The target was a DUF982 domain-containing protein from Paracoccus.

Target sequence: MIEINWGKPLSFVISPEGEVKTFSTLETAAYWLDRKWPVDDVQRRHAAQMLDAAAHCMTPVGTAREAFAHAARSAGFLAVAKPH

Starting antibody Fv, with each chain numbered sequentially: VH: QVQLQQSDAELVKPGASVKISCKASGYNFTLFSLHWAKQKPEQGLEWIGYINPDNGKAKYNEKFKGKATLTADKSSSTAYMQLNSLTSEDSAVYFCKRLAPGHWGQGTTLTVSS VL: DIQMTQSPASLSVSVGETVTITCRASENINGFVAWYQQKQGKSPQLLVYAASELADGVPSRFSGSGSGTQYSLKINSLQSEDFGSYYCQHHKSGRWTFGGGTRLEIK

Predicted starting complex, target first:
Amino acid sequence: MIEINWGKPLSFVISPEGEVKTFSTLETAAYWLDRKWPVDDVQRRHAAQMLDAAAHCMTPVGTAREAFAHAARSAGFLAVAKPH
Amino acid sequence: QVQLQQSDAELVKPGASVKISCKASGYNFTLFSLHWAKQKPEQGLEWIGYINPDNGKAKYNEKFKGKATLTADKSSSTAYMQLNSLTSEDSAVYFCKRLAPGHWGQGTTLTVSS
Amino acid sequence: DIQMTQSPASLSVSVGETVTITCRASENINGFVAWYQQKQGKSPQLLVYAASELADGVPSRFSGSGSGTQYSLKINSLQSEDFGSYYCQHHKSGRWTFGGGTRLEIK
């Protein structure tokens, strides 16, 4: 199931203006992949699948987190420094 | 875009069974679990269960074990909910839904008349 | 299983008023709360996800807040199109729990 968090948050620059979004939970990541994603590539689809599987306790949350990170990089989001 | 199209309203007699369908489009059906919920008139929502379309395994709210049976047909991208031994308490609108927020079917009204 | 206690069950208010609807969880749910609006005869529509994130297209007069076991949906400057039913929802391990709902009626 979606437990409280998926380890350390993931932060990305999500706009040309430098806006940073921090993703700490499966729910926020799933919403962004579904509704706010700029591309429809294999990494997006895989991350969406992995988040659904993790939410149903079919794969580790950390695996879904890494799939999301790959999708974000594939979408052109720039990873930023670790949160404080 | 994700769409969940449910079958038409049903009028059935007590004691009968009914099978409600939910046809998915706009995504890979086998890679996402599908949930079902019940809403009686002027009442709240109750979660029935979900099905994993890839392996056909379902999980149920204990209240609905024995009442509902969830299945999925990969080839038609369609999930089904069968309701058995119908009574007037089963009269409701039934929804299918993906876990991702905001993806609901349009609902299927079931009326069980005595 | 987690229980979601939603209050009030119904509320009669006038256009322009501010409304707050609450959900209390039986255990810490760490902000995994969605809020839905449902018009009569329609399926629920997402307003807020992750406790406080406003869904795209939802007017800014809607806001969500809370942490731990207590969460709220606030509607500032109520509009005529805001009447209907509201539900909080939590999910854990594939299981969903809905609040009992709040019917928002025009006074």

All structures and outcomes here come from computation, and no affinity was measured.

## Mutant 1

When heavy-chain L99F with light-chain E53K was modeled, the complex was destabilized, and no reliable pose emerged. Heavy-chain Leu99 had rested against target His56, while light-chain Glu53 had formed a salt bridge with target Lys21. Placing lysine opposite lysine may have caused repulsion, though the mutations were not tested separately. The starting design remained the running best.

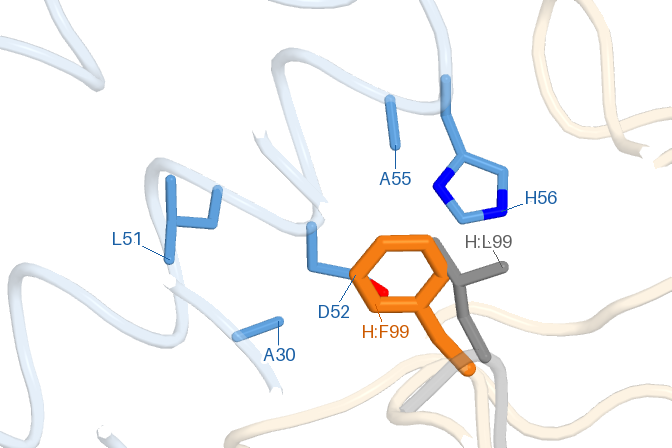
Heavy-chain L99F near target Asp52, Ala55 and His56, with the old side chain gray, the new one orange and target residues blue. Here and below, any dashes link polar atoms that lie close in one sampled model; a bond that most other predictions lack is treated as absent in the text.

## Mutant 2

With heavy-chain H35N/N52R and light-chain S93T, the binder was predicted to bind far less tightly. Heavy-chain His35 had hydrogen-bonded to target His56, heavy-chain Asn52 had touched target Met58, and light-chain Ser93 had only grazed the target. The shorter asparagine might not have reached His56, but the mutant's placement was too uncertain to tell. All three were discarded.

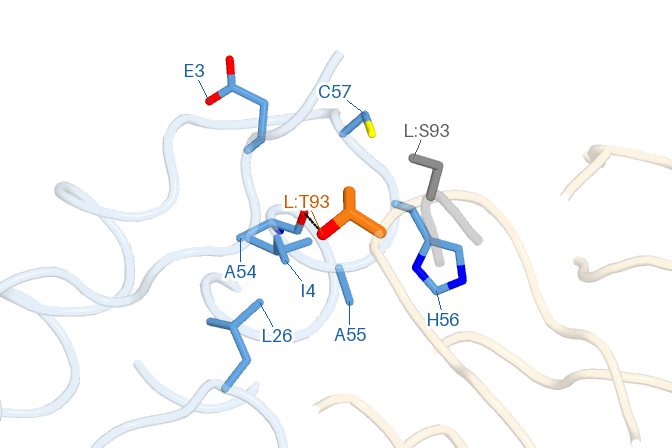
Light-chain S93T near target Glu3, Ala55 and Cys57.

## Mutant 3

Predicted affinity for the light-chain H91L mutant stayed about the same. Neither histidine nor leucine made a persistent target contact from this CDR-L3 position, so histidine was retained.

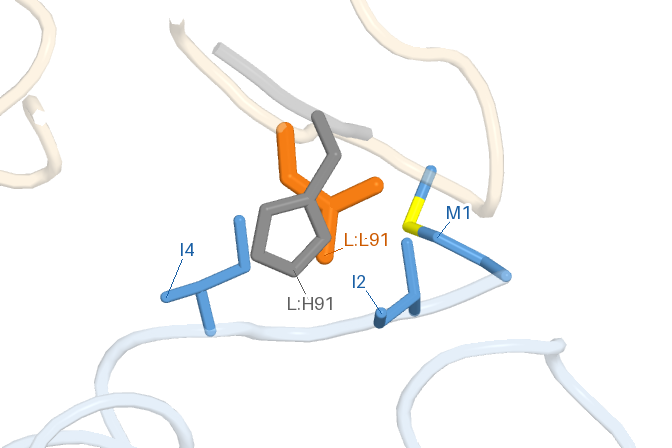
Light-chain H91L near target Met1, Ile2 and Ile4.

## Mutant 4

When F32Y was modeled in both chains at once, the complex was strongly destabilized and had no dependable pose. Heavy-chain Phe32 had lain against target Ala48, Gln49 and Asp52, and light-chain Phe32 against target Ile4 and Thr25. Either added hydroxyl could have crowded its site or been buried without a partner. Neither was kept.

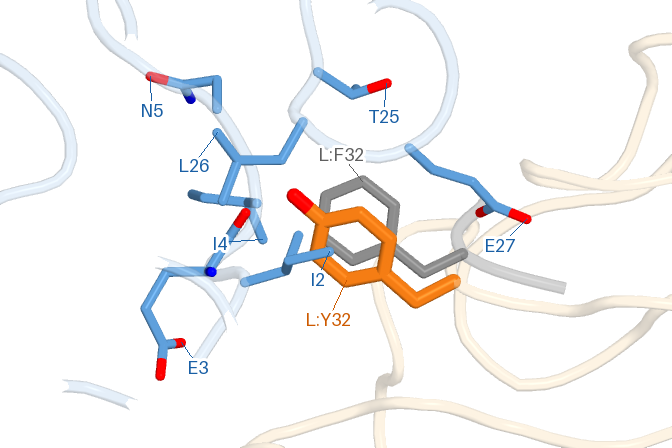
Light-chain F32Y, overlaid on the earlier pose, near target Ile4, Thr25 and Glu27.

## Mutant 5

With heavy-chain A100F and light-chain G31S, the binder was predicted to bind more tightly, and this became the running best. Heavy-chain Ala100 had made no lasting contact, whereas Phe100 reached from CDR-H3 to target Leu26, Glu27, Ala30 and Ala55. Light-chain Ser31 did not engage the target, and the backbone hydrogen bond from light-chain Ala50 to target Glu27 disappeared. Covering a largely nonpolar patch plausibly helped, although A100F was not isolated.

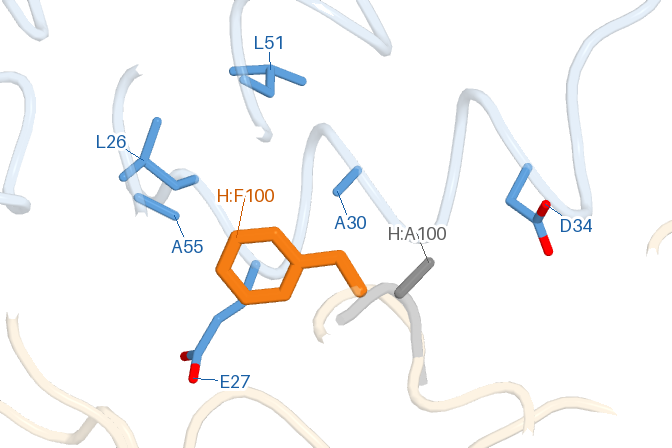
Heavy-chain A100F near target Leu26, Glu27, Ala30 and Ala55.

## Mutant 6

Predicted affinity for the light-chain Y49R mutant fell sharply, leaving no trustworthy pose, and it was dropped. This framework tyrosine had packed against target Thr28 and Tyr31. A flexible, charged arginine was probably a poor substitute for an aromatic ring on that helix face.

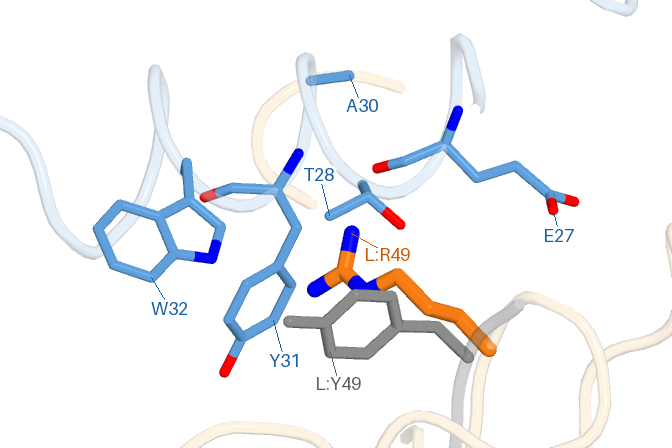
Light-chain Y49R, overlaid on the earlier pose, near target Thr28 and Tyr31.

## Mutant 7

When heavy-chain S33N/N52D with light-chain S31P was modeled, the complex was greatly destabilized and could not be placed reliably. Heavy-chain Ser33 had touched target His56 and made a backbone hydrogen bond to target Asp52. Added bulk there, a charge beside target Met58 or proline's constraint on CDR-L1 could each have contributed. The running best was unchanged.

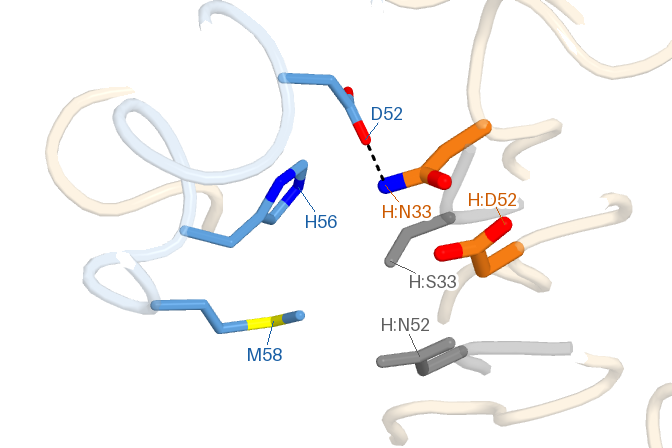
Heavy-chain S33N/N52D near target Asp52, His56 and Met58.

## Mutant 8

With light-chain W96L, the binder was predicted to bind more tightly, and the mutation was carried forward. Neither side chain at this CDR-L3 position held a target contact, so the contacts did not explain the gain.

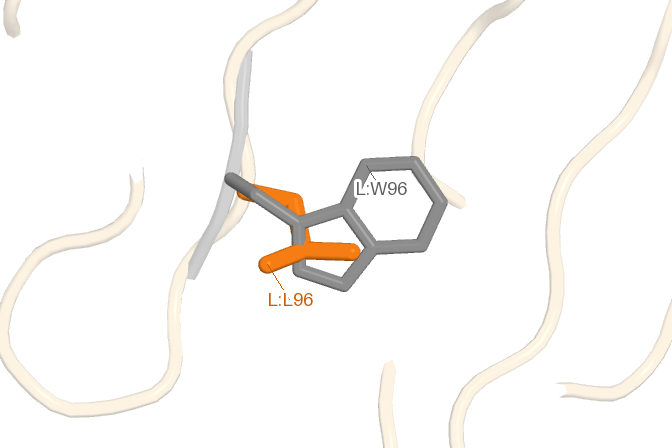
Light-chain W96L, with no target residue close enough to be drawn.

## Mutant 9

Predicted affinity went down for heavy-chain L99M with light-chain D56S/S93N. Heavy-chain Met99 added target Ala55 to its His56 contact, and light-chain Asn93 settled against target Cys57. Light-chain Ser56 kept the backbone hydrogen bond to target Tyr31 but lost the aspartate's salt bridge with target Lys36. That loss may have outweighed the new packing. None was retained.

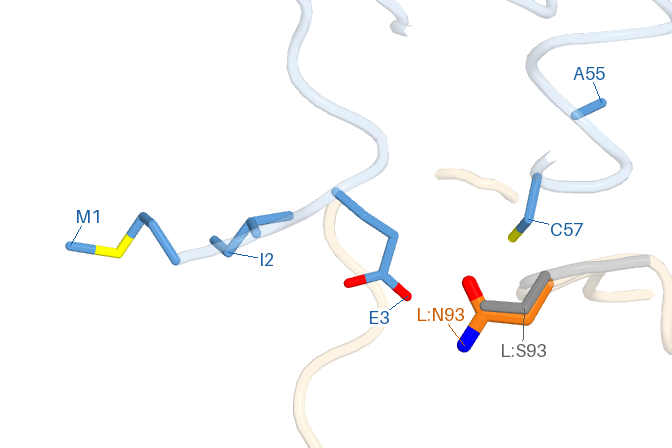
Light-chain S93N near target Glu3, Ala55 and Cys57.

## Mutant 10

When heavy-chain F32P/L99Y with light-chain Y49N was modeled, the complex was severely destabilized, with no credible pose, and the mutant was set aside. It removed the aromatic rings facing target Ala48 and Tyr31 and enlarged the side chain beside target His56. The result echoed Y49R, though blame could not be assigned to one mutation.

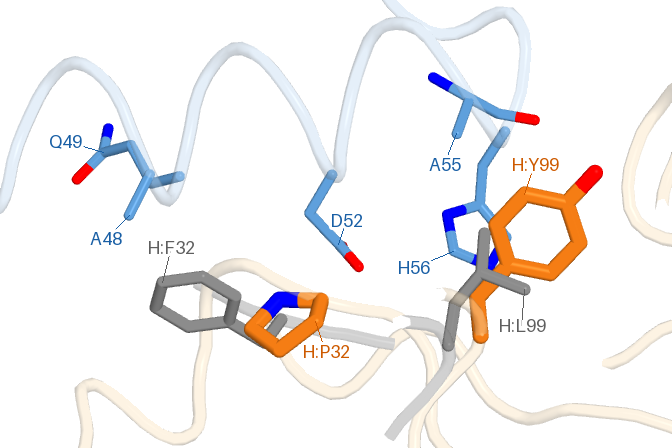
Heavy-chain F32P/L99Y, overlaid on the earlier pose, near target Ala48, Asp52 and His56.

## Mutant 11

With heavy-chain F32Y alone, the binder was predicted to bind about as tightly, and the running best stood. The tyrosine kept target Ala48 but lost Gln49 and Asp52. In possible compensation, heavy-chain Ser33 gained a hydrogen bond to target Asp52 and heavy-chain Arg98 a salt bridge with target Asp34. This tolerance cast suspicion on the light-chain mutation in mutant 4, although the background had since changed.

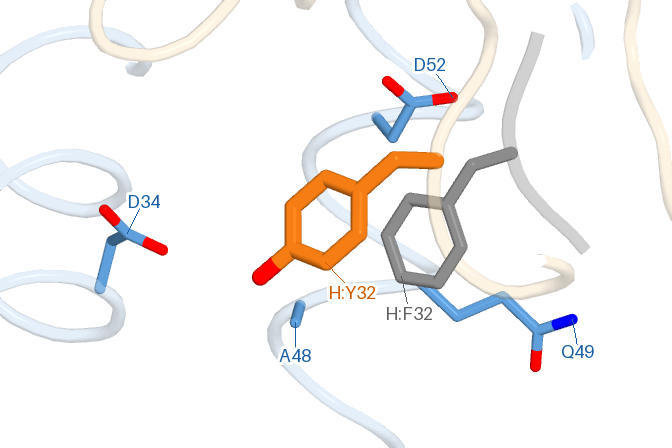
Heavy-chain F32Y near target Asp34, Ala48, Gln49 and Asp52.

## Mutant 12

Predicted affinity for the heavy-chain H35Y mutant dropped steeply, so histidine stayed. Tyrosine still hydrogen-bonded to target His56 and also packed against it. However, heavy-chain Ser33 lost its contact with His56, and heavy-chain Phe32 lost target Gln49 and Asp52. The larger ring may have disturbed the fit of CDR-H1, despite new contacts elsewhere.

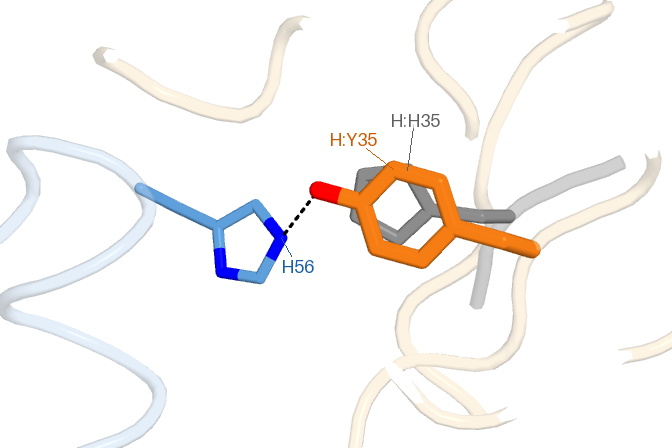
Heavy-chain H35Y beside target His56.

## Mutant 13

When heavy-chain L31T/N52M/P101F was modeled, the complex was essentially unaffected. In the heavy chain, Thr31 preserved the contact with target Gln49, Met52 reached target His56 as well as Met58, and Phe101 kept target Tyr31 while trading Asp34 for Glu27. Gains and losses may have balanced, and the mutations were not adopted.

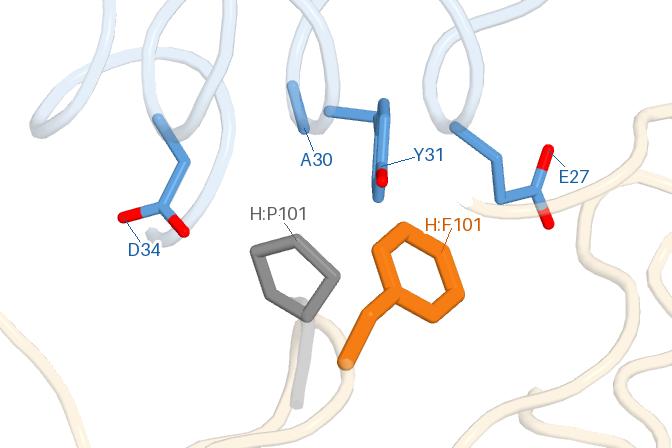
Heavy-chain P101F near target Glu27, Tyr31 and Asp34.

## Mutant 14

With heavy-chain F32K/L99Y, the binder was predicted to bind less tightly, and both mutations were dropped. Heavy-chain Lys32 only brushed target Asp34 and Asp52, giving up the ring's packing without forming a salt bridge. Heavy-chain Tyr99 touched target Ala55 and His56. The lost ring was a plausible cause, but every mutant replacing Leu99 had also fared worse.

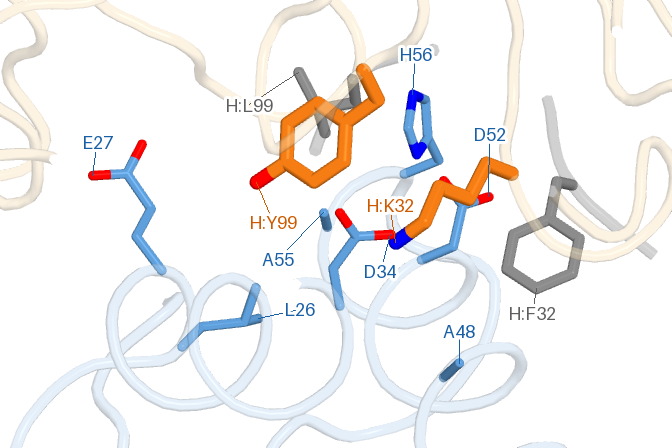
Heavy-chain F32K/L99Y near target Asp34, Asp52, Ala55 and His56.

## Mutant 15

Predicted affinity for the light-chain F32S mutant went up, making it the running best. The CDR-L1 phenylalanine had packed against target Ile4, Thr25 and Glu27, and serine replaced this with a hydrogen bond to Glu27. A small donor apparently suited the carboxylate better than a bulky ring, which was also consistent with mutant 4.

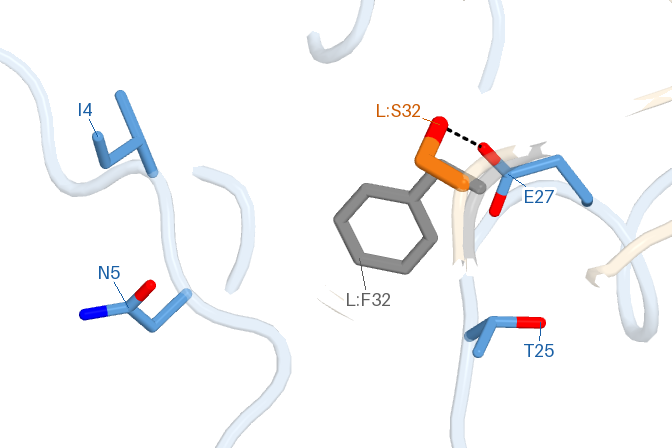
Light-chain F32S near target Ile4, Thr25 and Glu27.

## Mutant 16

When heavy-chain L31T/F32Y was modeled, the complex was about as stable as before. Heavy-chain Thr31 touched target Ala48 as well as Gln49, while heavy-chain Tyr32 retained only target Asp52. The pair covered the same helix residues as before, which may explain the tie. The running best was kept.

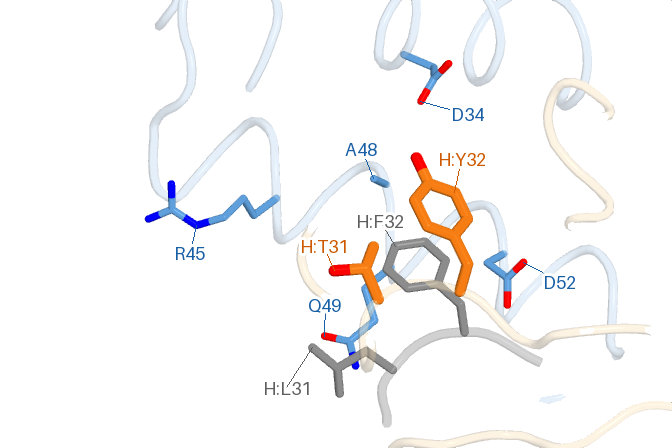
Heavy-chain L31T/F32Y near target Ala48, Gln49 and Asp52.

## Mutant 17

With heavy-chain F32Y/N52F/P101G, the binder was predicted to bind more tightly, and all three were kept. In the heavy chain, Phe52 covered target His56 as well as Met58, and Gly101 exchanged proline's packing on target Tyr31 and Asp34 for a backbone hydrogen bond to target Arg35. Heavy-chain Tyr32 touched only target Ala48. Since F32Y had been neutral earlier, the new ring at 52 or the freer CDR-H3 backbone probably contributed, but they were not separated.

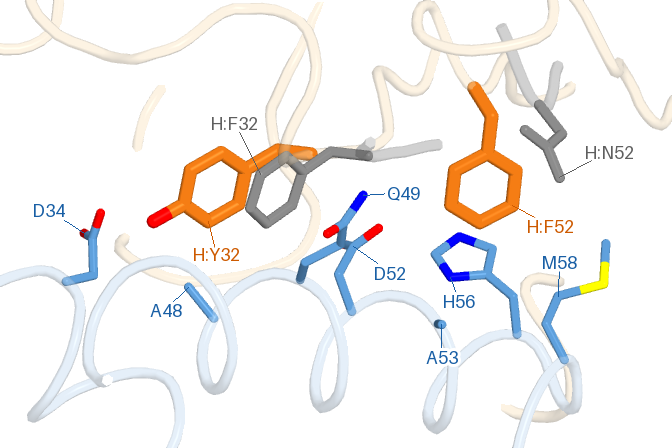
Heavy-chain F32Y/N52F near target Ala48, Asp52, His56 and Met58.

## Overall design and target preferences

Mutant 17 was the best overall, with a confidently modeled interface and far better predicted binding than the start. It carried heavy-chain F32Y/N52F/A100F/P101G and light-chain G31S/F32S/W96L.

Final sequences: VH: QVQLQQSDAELVKPGASVKISCKASGYNFTLYSLHWAKQKPEQGLEWIGYIFPDNGKAKYNEKFKGKATLTADKSSSTAYMQLNSLTSEDSAVYFCKRLFGGHWGQGTTLTVSS VL: DIQMTQSPASLSVSVGETVTITCRASENINSSVAWYQQKQGKSPQLLVYAASELADGVPSRFSGSGSGTQYSLKINSLQSEDFGSYYCQHHKSGRLTFGGGTRLEIK

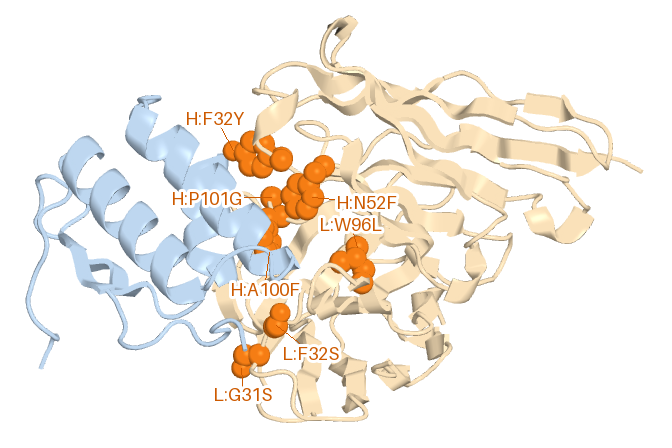
The final complex, with the target pale blue, the binder pale orange and side chains that differ from the start as orange spheres.

The predictions favored surrounding target His56 with compact hydrogen-bonding residues, heavy-chain Ser33 and His35, and with aromatic rings at heavy-chain 50 and 52, the latter also covering target Met58. The best design placed heavy-chain Phe100 on the patch around target Leu26, Ala30 and Ala55, followed by a glycine whose backbone reached target Arg35. Either phenylalanine or tyrosine served at heavy-chain 32.

On the light chain, the predictions favored the aromatic Tyr49 against target Tyr31 and a small donor at position 32 for target Glu27. Complementary charges completed the modeled interface: light-chain Glu53 and Asp56 paired with target Lys21 and Lys36, and heavy-chain Arg98 with target Asp34. Leucine was preferred over tryptophan at light-chain 96, for reasons the contacts did not reveal.

The clearest mutations to avoid were heavy-chain H35Y and light-chain Y49R, each predicted to be very damaging alone. With less certainty, because they were tested only in combinations, the predictions also disfavored removing the light-chain salt bridges, replacing heavy-chain Leu99 and giving up the ring at heavy-chain 32.